Scientist: The target is a Saposin B-type domain-containing protein from Cuerna arida, and the binder is a minibinder.

Target: MASWTFFVGILLIVSAQRWAEADNLVNLSQEILKKLKTLDAEIANGLGDEKCKSGVKTHADWLKKEVDVCLKAKRAEIRSACEQELAKYPAMIDNFVDTLQRGCRGY

Starting binder, our first template: DEDEDEEEDDELAKDLLKSDIKHLQPFFESESLGPIMLKSLARPFRILELILADSGFDDPKLKEMVVDIRKVLADNKNPEEARKKILEILKKN

Backbone model:
């Protein structure tokens, strides 16, 4: 009887840990999609070369498709592989934003 | 149900392949793609490569083509050389 709150506390901790572990692909995907919205805004407002902006836009649209595929994948092995590769996308998108802000010099 | 999940993931792999090939077309039409953007194109093909490796979709020639394209995109710093190599790969398949 005196341990009921202890058992409830353990159950809540275990549930939170499972929830956090299951969320990593979703959390990465949400971060990437938010950064892609920022990138779209930079493309629209950027002063860079039109071919540079068009190339970045095409790539951004492609990355949106990749995120969609990964979120729809059912098998754990595929979702784990997606997680490993999508973890690299936030830095890559930041590079695109930086490239646009520099007027596509060195693109 | 493993079989049902595998069939759904095979359909995703086919959809991704079509998207990856479609998005290569601007690369062949644009001289503005520098080494940084060229290298970035390899990432979508890497995800497709990993999905194909783990799926029940068994087409060894397709898997080889995807790996070859990814490597060309990842390894070549000269966009013209990369374009030529990818065209050769596509002609074989």
């Amino acid at each position: 009887m005196a341990s009921w709150t202890f058992f409830v506390g353990i159950l809540l901790i275990v549930s939170a840990q499972r929830w956090a572990e299951a969320d990593n692909l979703v959390n990465l995907s949400q971060e990437i999609l938010k950064k892609l919205k920022t990138l779209d805004a930079e493309i629209a407002n950027g002063l860079g070369d039109e071919k540079c902006k068009s190339g970045v836009k095409t790539h951004a649209d492609w990355l949106k498709k990749e995120v969609d595929v990964c979120l729809k994948a059912k098998r754990a092995e595929i979702r784990s592989a997606c997680e490993q590769e999508l973890a690299k996308y936030p830095a890559m998108i930041d590079n695109f934003v930086d490239t646009l802000q520099r007027g596509c010099r060195g693109y | 149900d493993e079989d049902e999940d595998e069939e759904e993931d095979d359909e995703l792999a086919k959809d991704l392949l079509k998207s990856d090939i479609k998005h290569l077309q601007p690369f062949f039409e644009s001289e503005s793609l520098g080494p940084i953007m060229l290298k970035s194109l390899a990432r979508p093909f890497r995800i497709l490569e990993l999905i194909l490796a783990d799926s029940g979709f068994d087409d060894p020639k397709l898997k080889e083509m995807v790996v070859d394209i990814r490597k060309v995109l990842a390894d070549n710093k000269n966009p013209e050389e990369a374009r030529k190599k990818i065209l050769e790969i596509l002609k074989k398949n």

Structures and effects alike come from prediction models, and no experiment has confirmed any of them. The first mutation is Leu12→Ile, in the binder's helix 1. What does it do?

Colleague: The mutant is a poorer predicted binder, so the template stays. Leu12 packs against the target's Lys72 and Ala73. The model gives no reliable placement for Ile12, so its new contacts are unknown. Ile is just as greasy as Leu, so the difference probably lies in its branched shape.

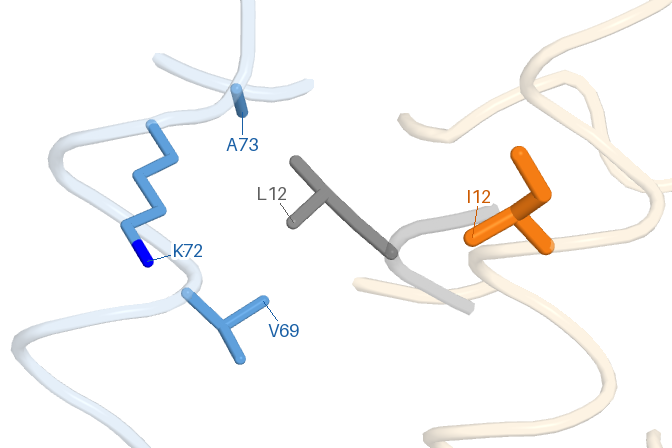
Leu12→Ile laid onto the template's pose, with the old side chain gray, the new one orange and target residues Val69, Lys72 and Ala73 blue. Dashes in these pictures mark polar contacts in a single prediction; the discussion ignores those that don't recur across predictions.

Scientist: What about Ile47→Arg, in the binder's helix 2?

Colleague: That is also a poorer predicted binder, and the template is unchanged. Ile47 sits against the target's Cys70 and Glu85. Arg could in principle pair with Glu85, but the mutant's pose is too uncertain to show whether it does. A likely cost is placing a charge where a nonpolar side chain had been packing.

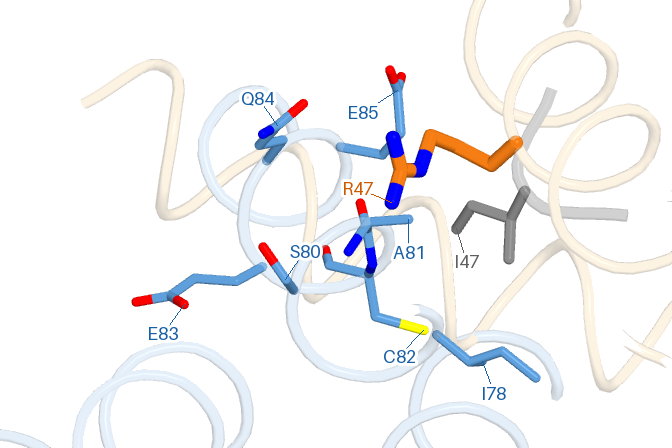
Ile47→Arg laid onto the template's pose, near target residues Ala81, Cys82 and Glu85.

Scientist: Next come two mutations together: Asp5→Pro, early in helix 1, and Ser32→Asp, in the loop between the helices.

Colleague: The double mutant is a poorer predicted binder and is dropped. In the template, Asp5 packs on the target's Lys74 and Ser32 on its Lys51. Neither replacement is placed with confidence. Pro5 gives up a negative charge beside a lysine, which may hurt, whereas Asp32 adds one beside a lysine. The pair can't be separated, so neither mutation takes the blame.

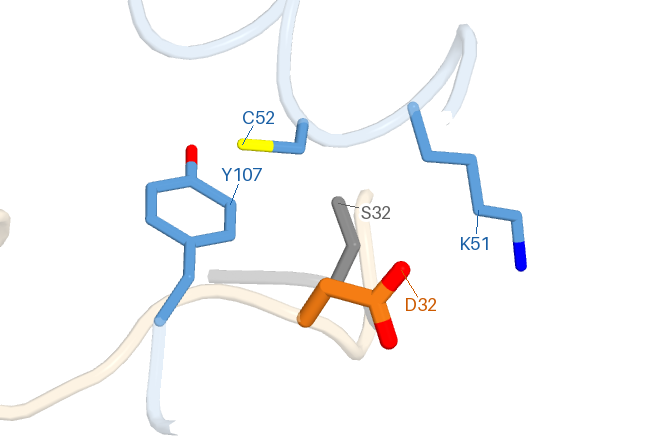
Ser32→Asp beside target residues Lys51, Cys52 and Tyr107.

Scientist: Another pair, both in helix 1: Glu2→Gln and Asp9→Glu.

Colleague: A poorer predicted binder again, so we keep the template. Glu2 has no lasting contact with the target. Asp9 is much busier: it packs on the target's Ala73, Lys74 and Ile78, and its side chain hydrogen-bonds to the backbone of Lys74 and Arg75. Glu9 keeps the charge but is longer, which may not suit those bonds. The mutant's own contacts can't be read, and the mutations were not tested apart.

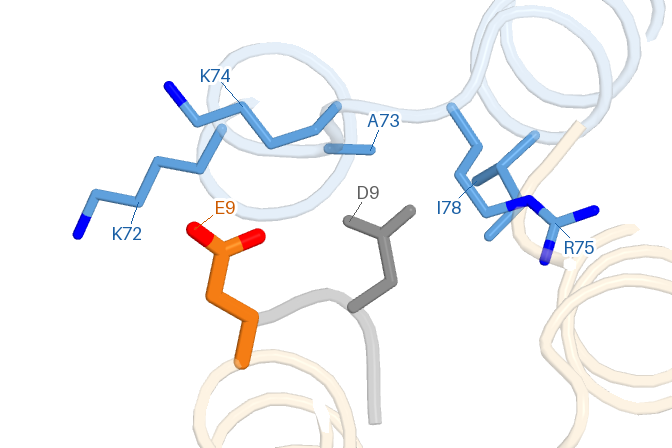
Asp9→Glu laid onto the template's pose, near target residues Ala73, Lys74, Arg75 and Ile78.

Scientist: And Ser19→Gly in helix 1 with Ser40→Glu in helix 2?

Colleague: This mutant, too, is a poorer predicted binder, and it isn't carried forward. Ser19 packs on the target's Lys65. Ser40 packs on Met92 and Phe96 of the target, and its backbone hydrogen-bonds to His59. Putting a charged Glu beside Met92 and Phe96 is a plausible problem, but Gly19 may contribute, and the model is unsure where either new residue goes.

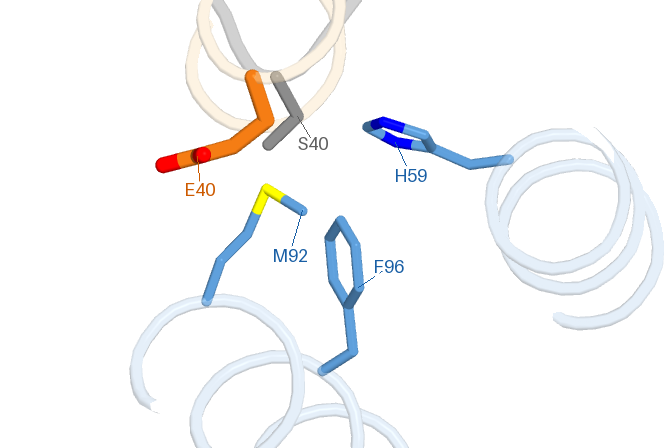
Ser40→Glu beside target residues His59, Met92 and Phe96.

Scientist: Asp9 comes up again, this time as Asp9→Asn, together with Ser32→Thr in the loop.

Colleague: The result is a poorer predicted binder, and the template holds. Asn9 is close to Asp in size but has no charge, and it would sit near the target's Lys74 and Arg75. Losing that attraction may matter. Ser32, which packs on the target's Lys51, changes at the same time, so the cause stays open. No dependable contacts are available for either new side chain.

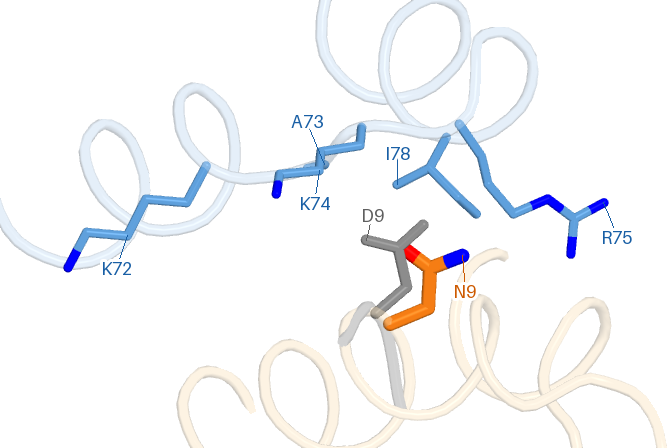
Asp9→Asn near target residues Ala73, Lys74, Arg75 and Ile78.

Scientist: Now a single mutation in helix 2, Leu41→Gln.

Colleague: It makes a poorer predicted binder, so nothing changes in the template. Leu41 packs on the target's His59 and Trp62. Gln is similar in length but polar, and probably gives up some of the nonpolar packing against Trp62. Its actual position is not predicted clearly.

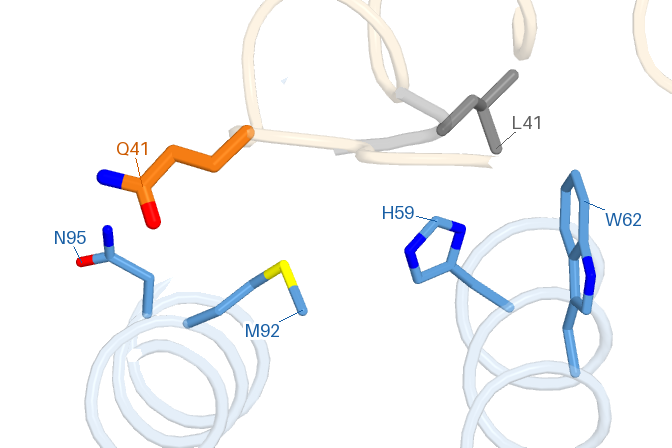
Leu41→Gln laid onto the template's pose, near target residues His59, Trp62 and Met92.

Scientist: Then Met37→Ser, in the loop just before helix 2. Met37 packs on the target's Val56, His59, Phe96 and Tyr107.

Colleague: The mutant is a better predicted binder and becomes the new template. That is surprising, because Ser37 keeps no lasting contact of its own. Its neighbors shift instead: Pro35 now packs on the target's Cys52 and Tyr107, and Ile36 on His59. In exchange, Ser40 loses Phe96, Leu41 loses His59 and Arg43 loses Met92. Perhaps the smaller side chain lets the loop settle closer.

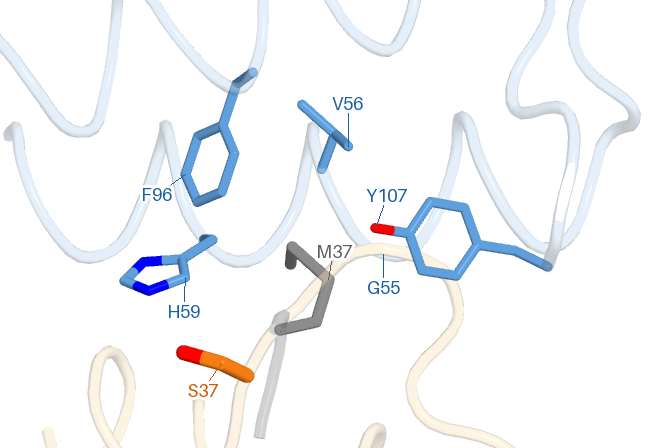
Met37→Ser beside target residues Val56, His59, Phe96 and Tyr107.

Scientist: On that template, what does Pro26→Lys do, near the end of helix 1?

Colleague: It gives a better predicted binder, and Lys26 joins the template. Pro26 only grazes the target's Thr58, while Lys26 packs on it properly. Elsewhere, the binder's Leu50 regains contact with the target's Glu85. The longer side chain probably has more to offer Thr58.

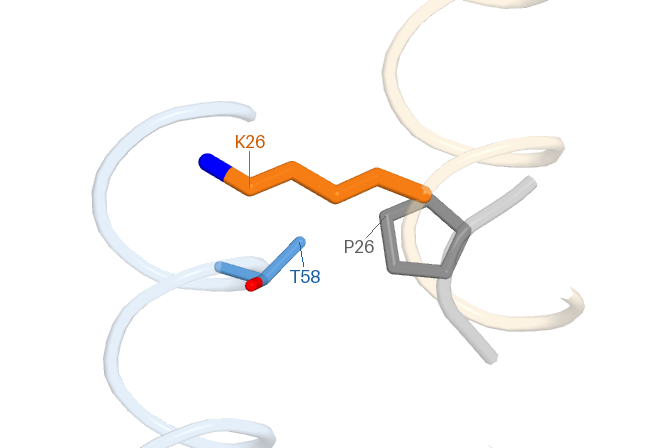
Pro26→Lys beside target residue Thr58.

Scientist: Pro44→Ala, in helix 2?

Colleague: That is a much poorer predicted binder, and it is rejected. Pro44 packs on the target's Trp62 and Glu66. Ala is nonpolar too but smaller, so it likely covers less of Trp62. The model can't place it well enough to confirm that.

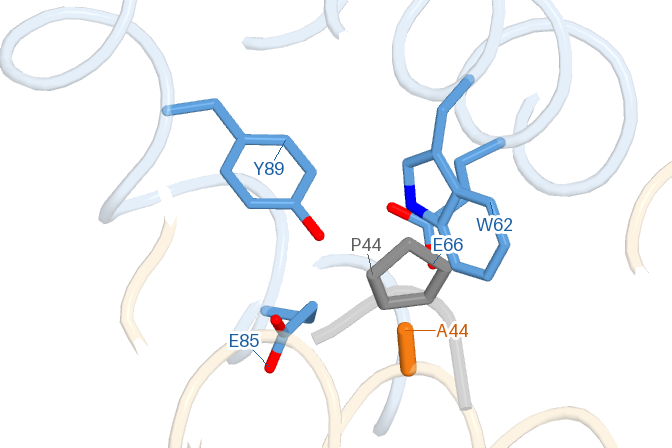
Pro44→Ala near target residues Trp62, Glu66, Glu85 and Tyr89.

Scientist: Ser32 has changed twice alongside other mutations. What about Ser32→Tyr alone?

Colleague: It is about as good a predicted binder as the template, which therefore stays. Ser32 packs on the target's Lys51; Tyr32 keeps that contact and adds Cys52 and Tyr107. The extra contacts bring no predicted gain, and they don't explain why.

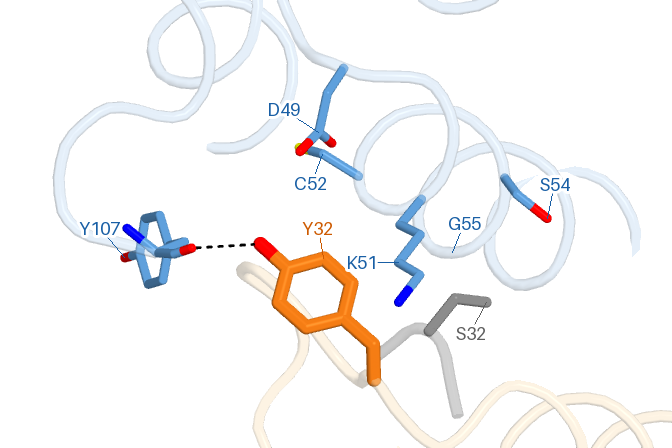
Ser32→Tyr beside target residues Lys51, Cys52 and Tyr107.

Scientist: Back to helix 1 with Leu12→Met.

Colleague: The mutant is a poorer predicted binder, so Leu12 remains. Met12 still packs on the target's Ala73 but trades Lys72 for Val69 and Ile78. The binder also gains salt bridges from Glu8 to Lys74 and from Glu31 to Lys51, while Asp15 loses its salt bridge with Lys65 and Asp9 its packing on Lys74. With Ile12 also poorer, the site seems to favor Leu's particular shape over greasiness alone.

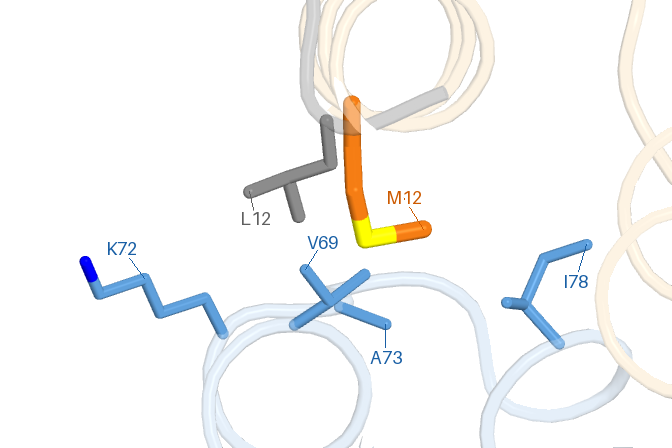
Leu12→Met beside target residues Val69, Lys72, Ala73 and Ile78.

Scientist: Leu24→Trp, also in helix 1?

Colleague: This is a much poorer predicted binder, and the template is kept. Leu24 makes only marginal contact with the target's Trp62, and Trp24 has no trustworthy placement. Trp's bulk may be hard to fit here, but the contacts don't explain so large a drop.

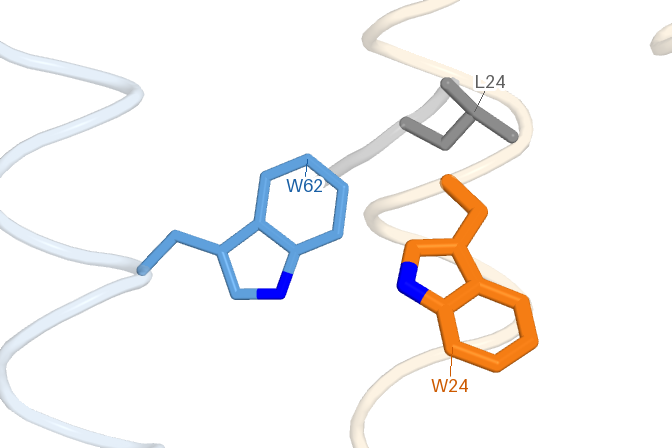
Leu24→Trp laid onto the template's pose, near target residue Trp62.

Scientist: Two together: His23→Tyr in helix 1 and Ile47→Phe in helix 2.

Colleague: The double mutant is a much better predicted binder and becomes the template. His23 packs on the target's Trp62; Tyr23 keeps that and adds Asp61. Ile47 touches Glu85, while Phe47 reaches Cys70, Ala81 and Cys82 as well. The binder's Arg43 gains salt bridges with Glu66 and Glu85. Some contacts go: Leu16 and Pro44 both lose Glu66, and Ile36 loses Val56. Larger aromatic surfaces probably help, but the gain can't be divided between the two mutations.

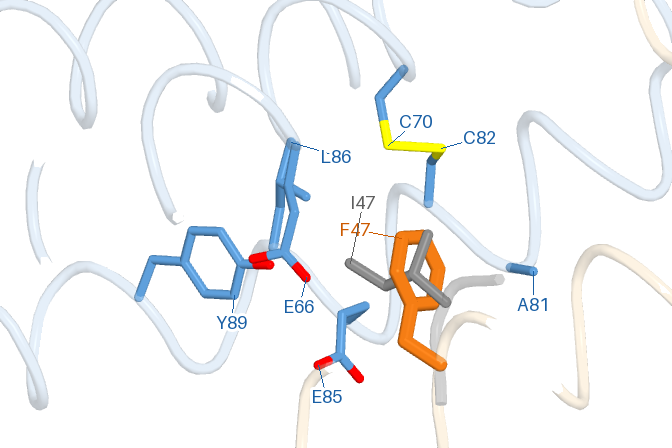
Ile47→Phe beside target residues Cys70, Ala81, Cys82 and Glu85.

Scientist: Arg43 now looks busy. What does Arg43→Val do?

Colleague: It yields a much poorer predicted binder, so Arg43 stays. In the template, Arg43 forms salt bridges with the target's Glu66 and Glu85, hydrogen-bonds to Tyr89, and packs on Glu85, Tyr89 and Met92. Val43 is left with packing on Lys88 and Tyr89. New salt bridges from Glu8 to Lys74 and from Asp9 to Arg75 don't make up for it. The lost positive charge between two glutamates is the likely reason.

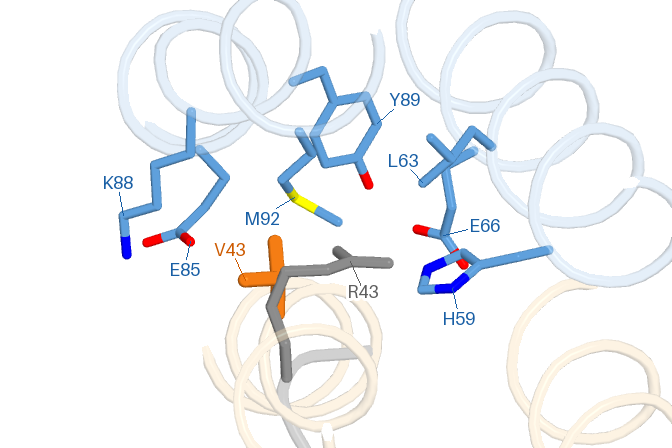
Arg43→Val beside target residues Glu66, Glu85, Lys88 and Tyr89.

Scientist: Ser55→Ala, further along helix 2?

Colleague: The mutant is a much poorer predicted binder and goes no further. Ser55 barely meets the target's Arg75 and Ile78, and Ala55 isn't confidently positioned. The contacts leave the size of this drop unexplained.

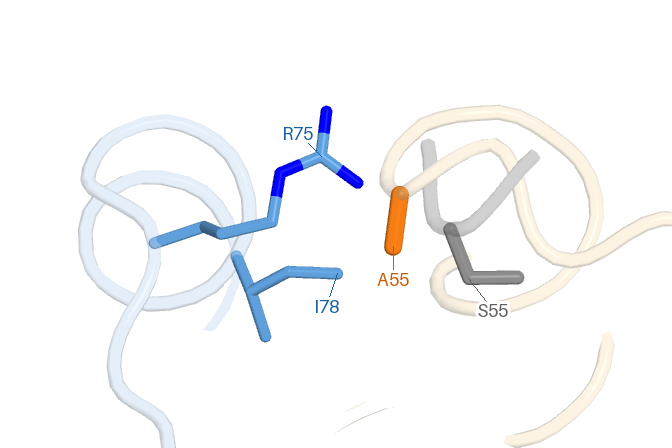
Ser55→Ala laid onto the template's pose, near target residues Arg75 and Ile78.

Scientist: And position 37 once more, with Ser37→Ala?

Colleague: There is no real change in predicted binding, so the template keeps Ser37. Neither side chain holds a lasting contact with the target. Phe47 picks up Glu66 and Pro35 loses Thr99, apparently with little net effect.

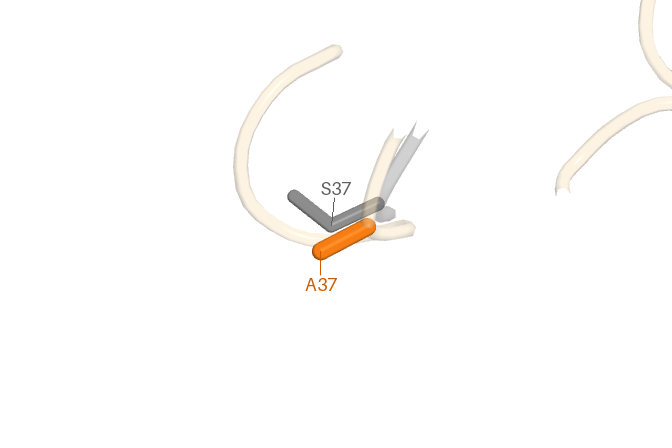
Ser37→Ala in the binder's loop, with no target residue close enough to be drawn.

Scientist: Which design is best overall, then?

Colleague: The template carrying His23→Tyr, Pro26→Lys, Met37→Ser and Ile47→Phe. It is a much better predicted binder than the starting design.

Final binder: DEDEDEEEDDELAKDLLKSDIKYLQKFFESESLGPISLKSLARPFRFLELILADSGFDDPKLKEMVVDIRKVLADNKNPEEARKKILEILKKN

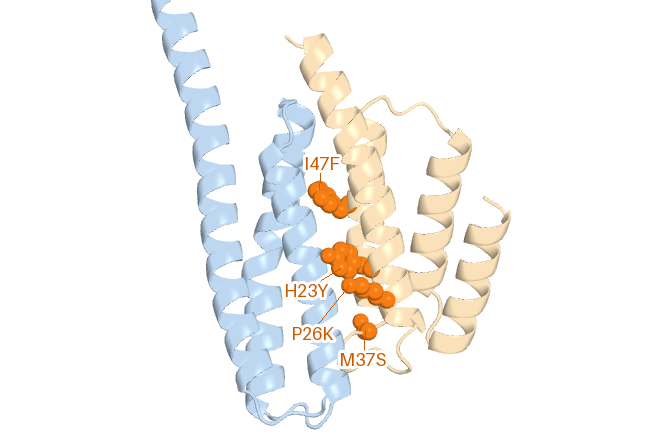
The whole final complex, with the target pale blue, the binder pale orange and the side chains that differ from the start shown as orange spheres.

Scientist: So what does this target want from a binder?

Colleague: The predictions favor two helices sharing the work. In helix 1, keep Leu12 against Lys72 and Ala73, since both Ile and Met do worse. Keep Asp9 near Lys74 and Arg75 too, more tentatively, because its replacements were only tested in pairs. Lys26 suits Thr58 better than Pro does.

In helix 2, position 43 wants a positive charge facing Glu66 and Glu85, and position 44 wants Pro against Trp62. Position 41 favors nonpolar Leu over polar Gln. At position 47, avoid Arg; a large aromatic looks promising beside Cys70, Ala81 and Cys82, though Phe47 arrived together with Tyr23, which packs on Asp61 and Trp62.

In the loop, a small residue at position 37 beats Met, and Ser or Ala serves equally well. Adding bulk is no sure gain: Tyr32 makes more contacts without improving the prediction, and Trp24 is much worse. Leave Ser55 alone as well, even though its contacts don't show why it matters.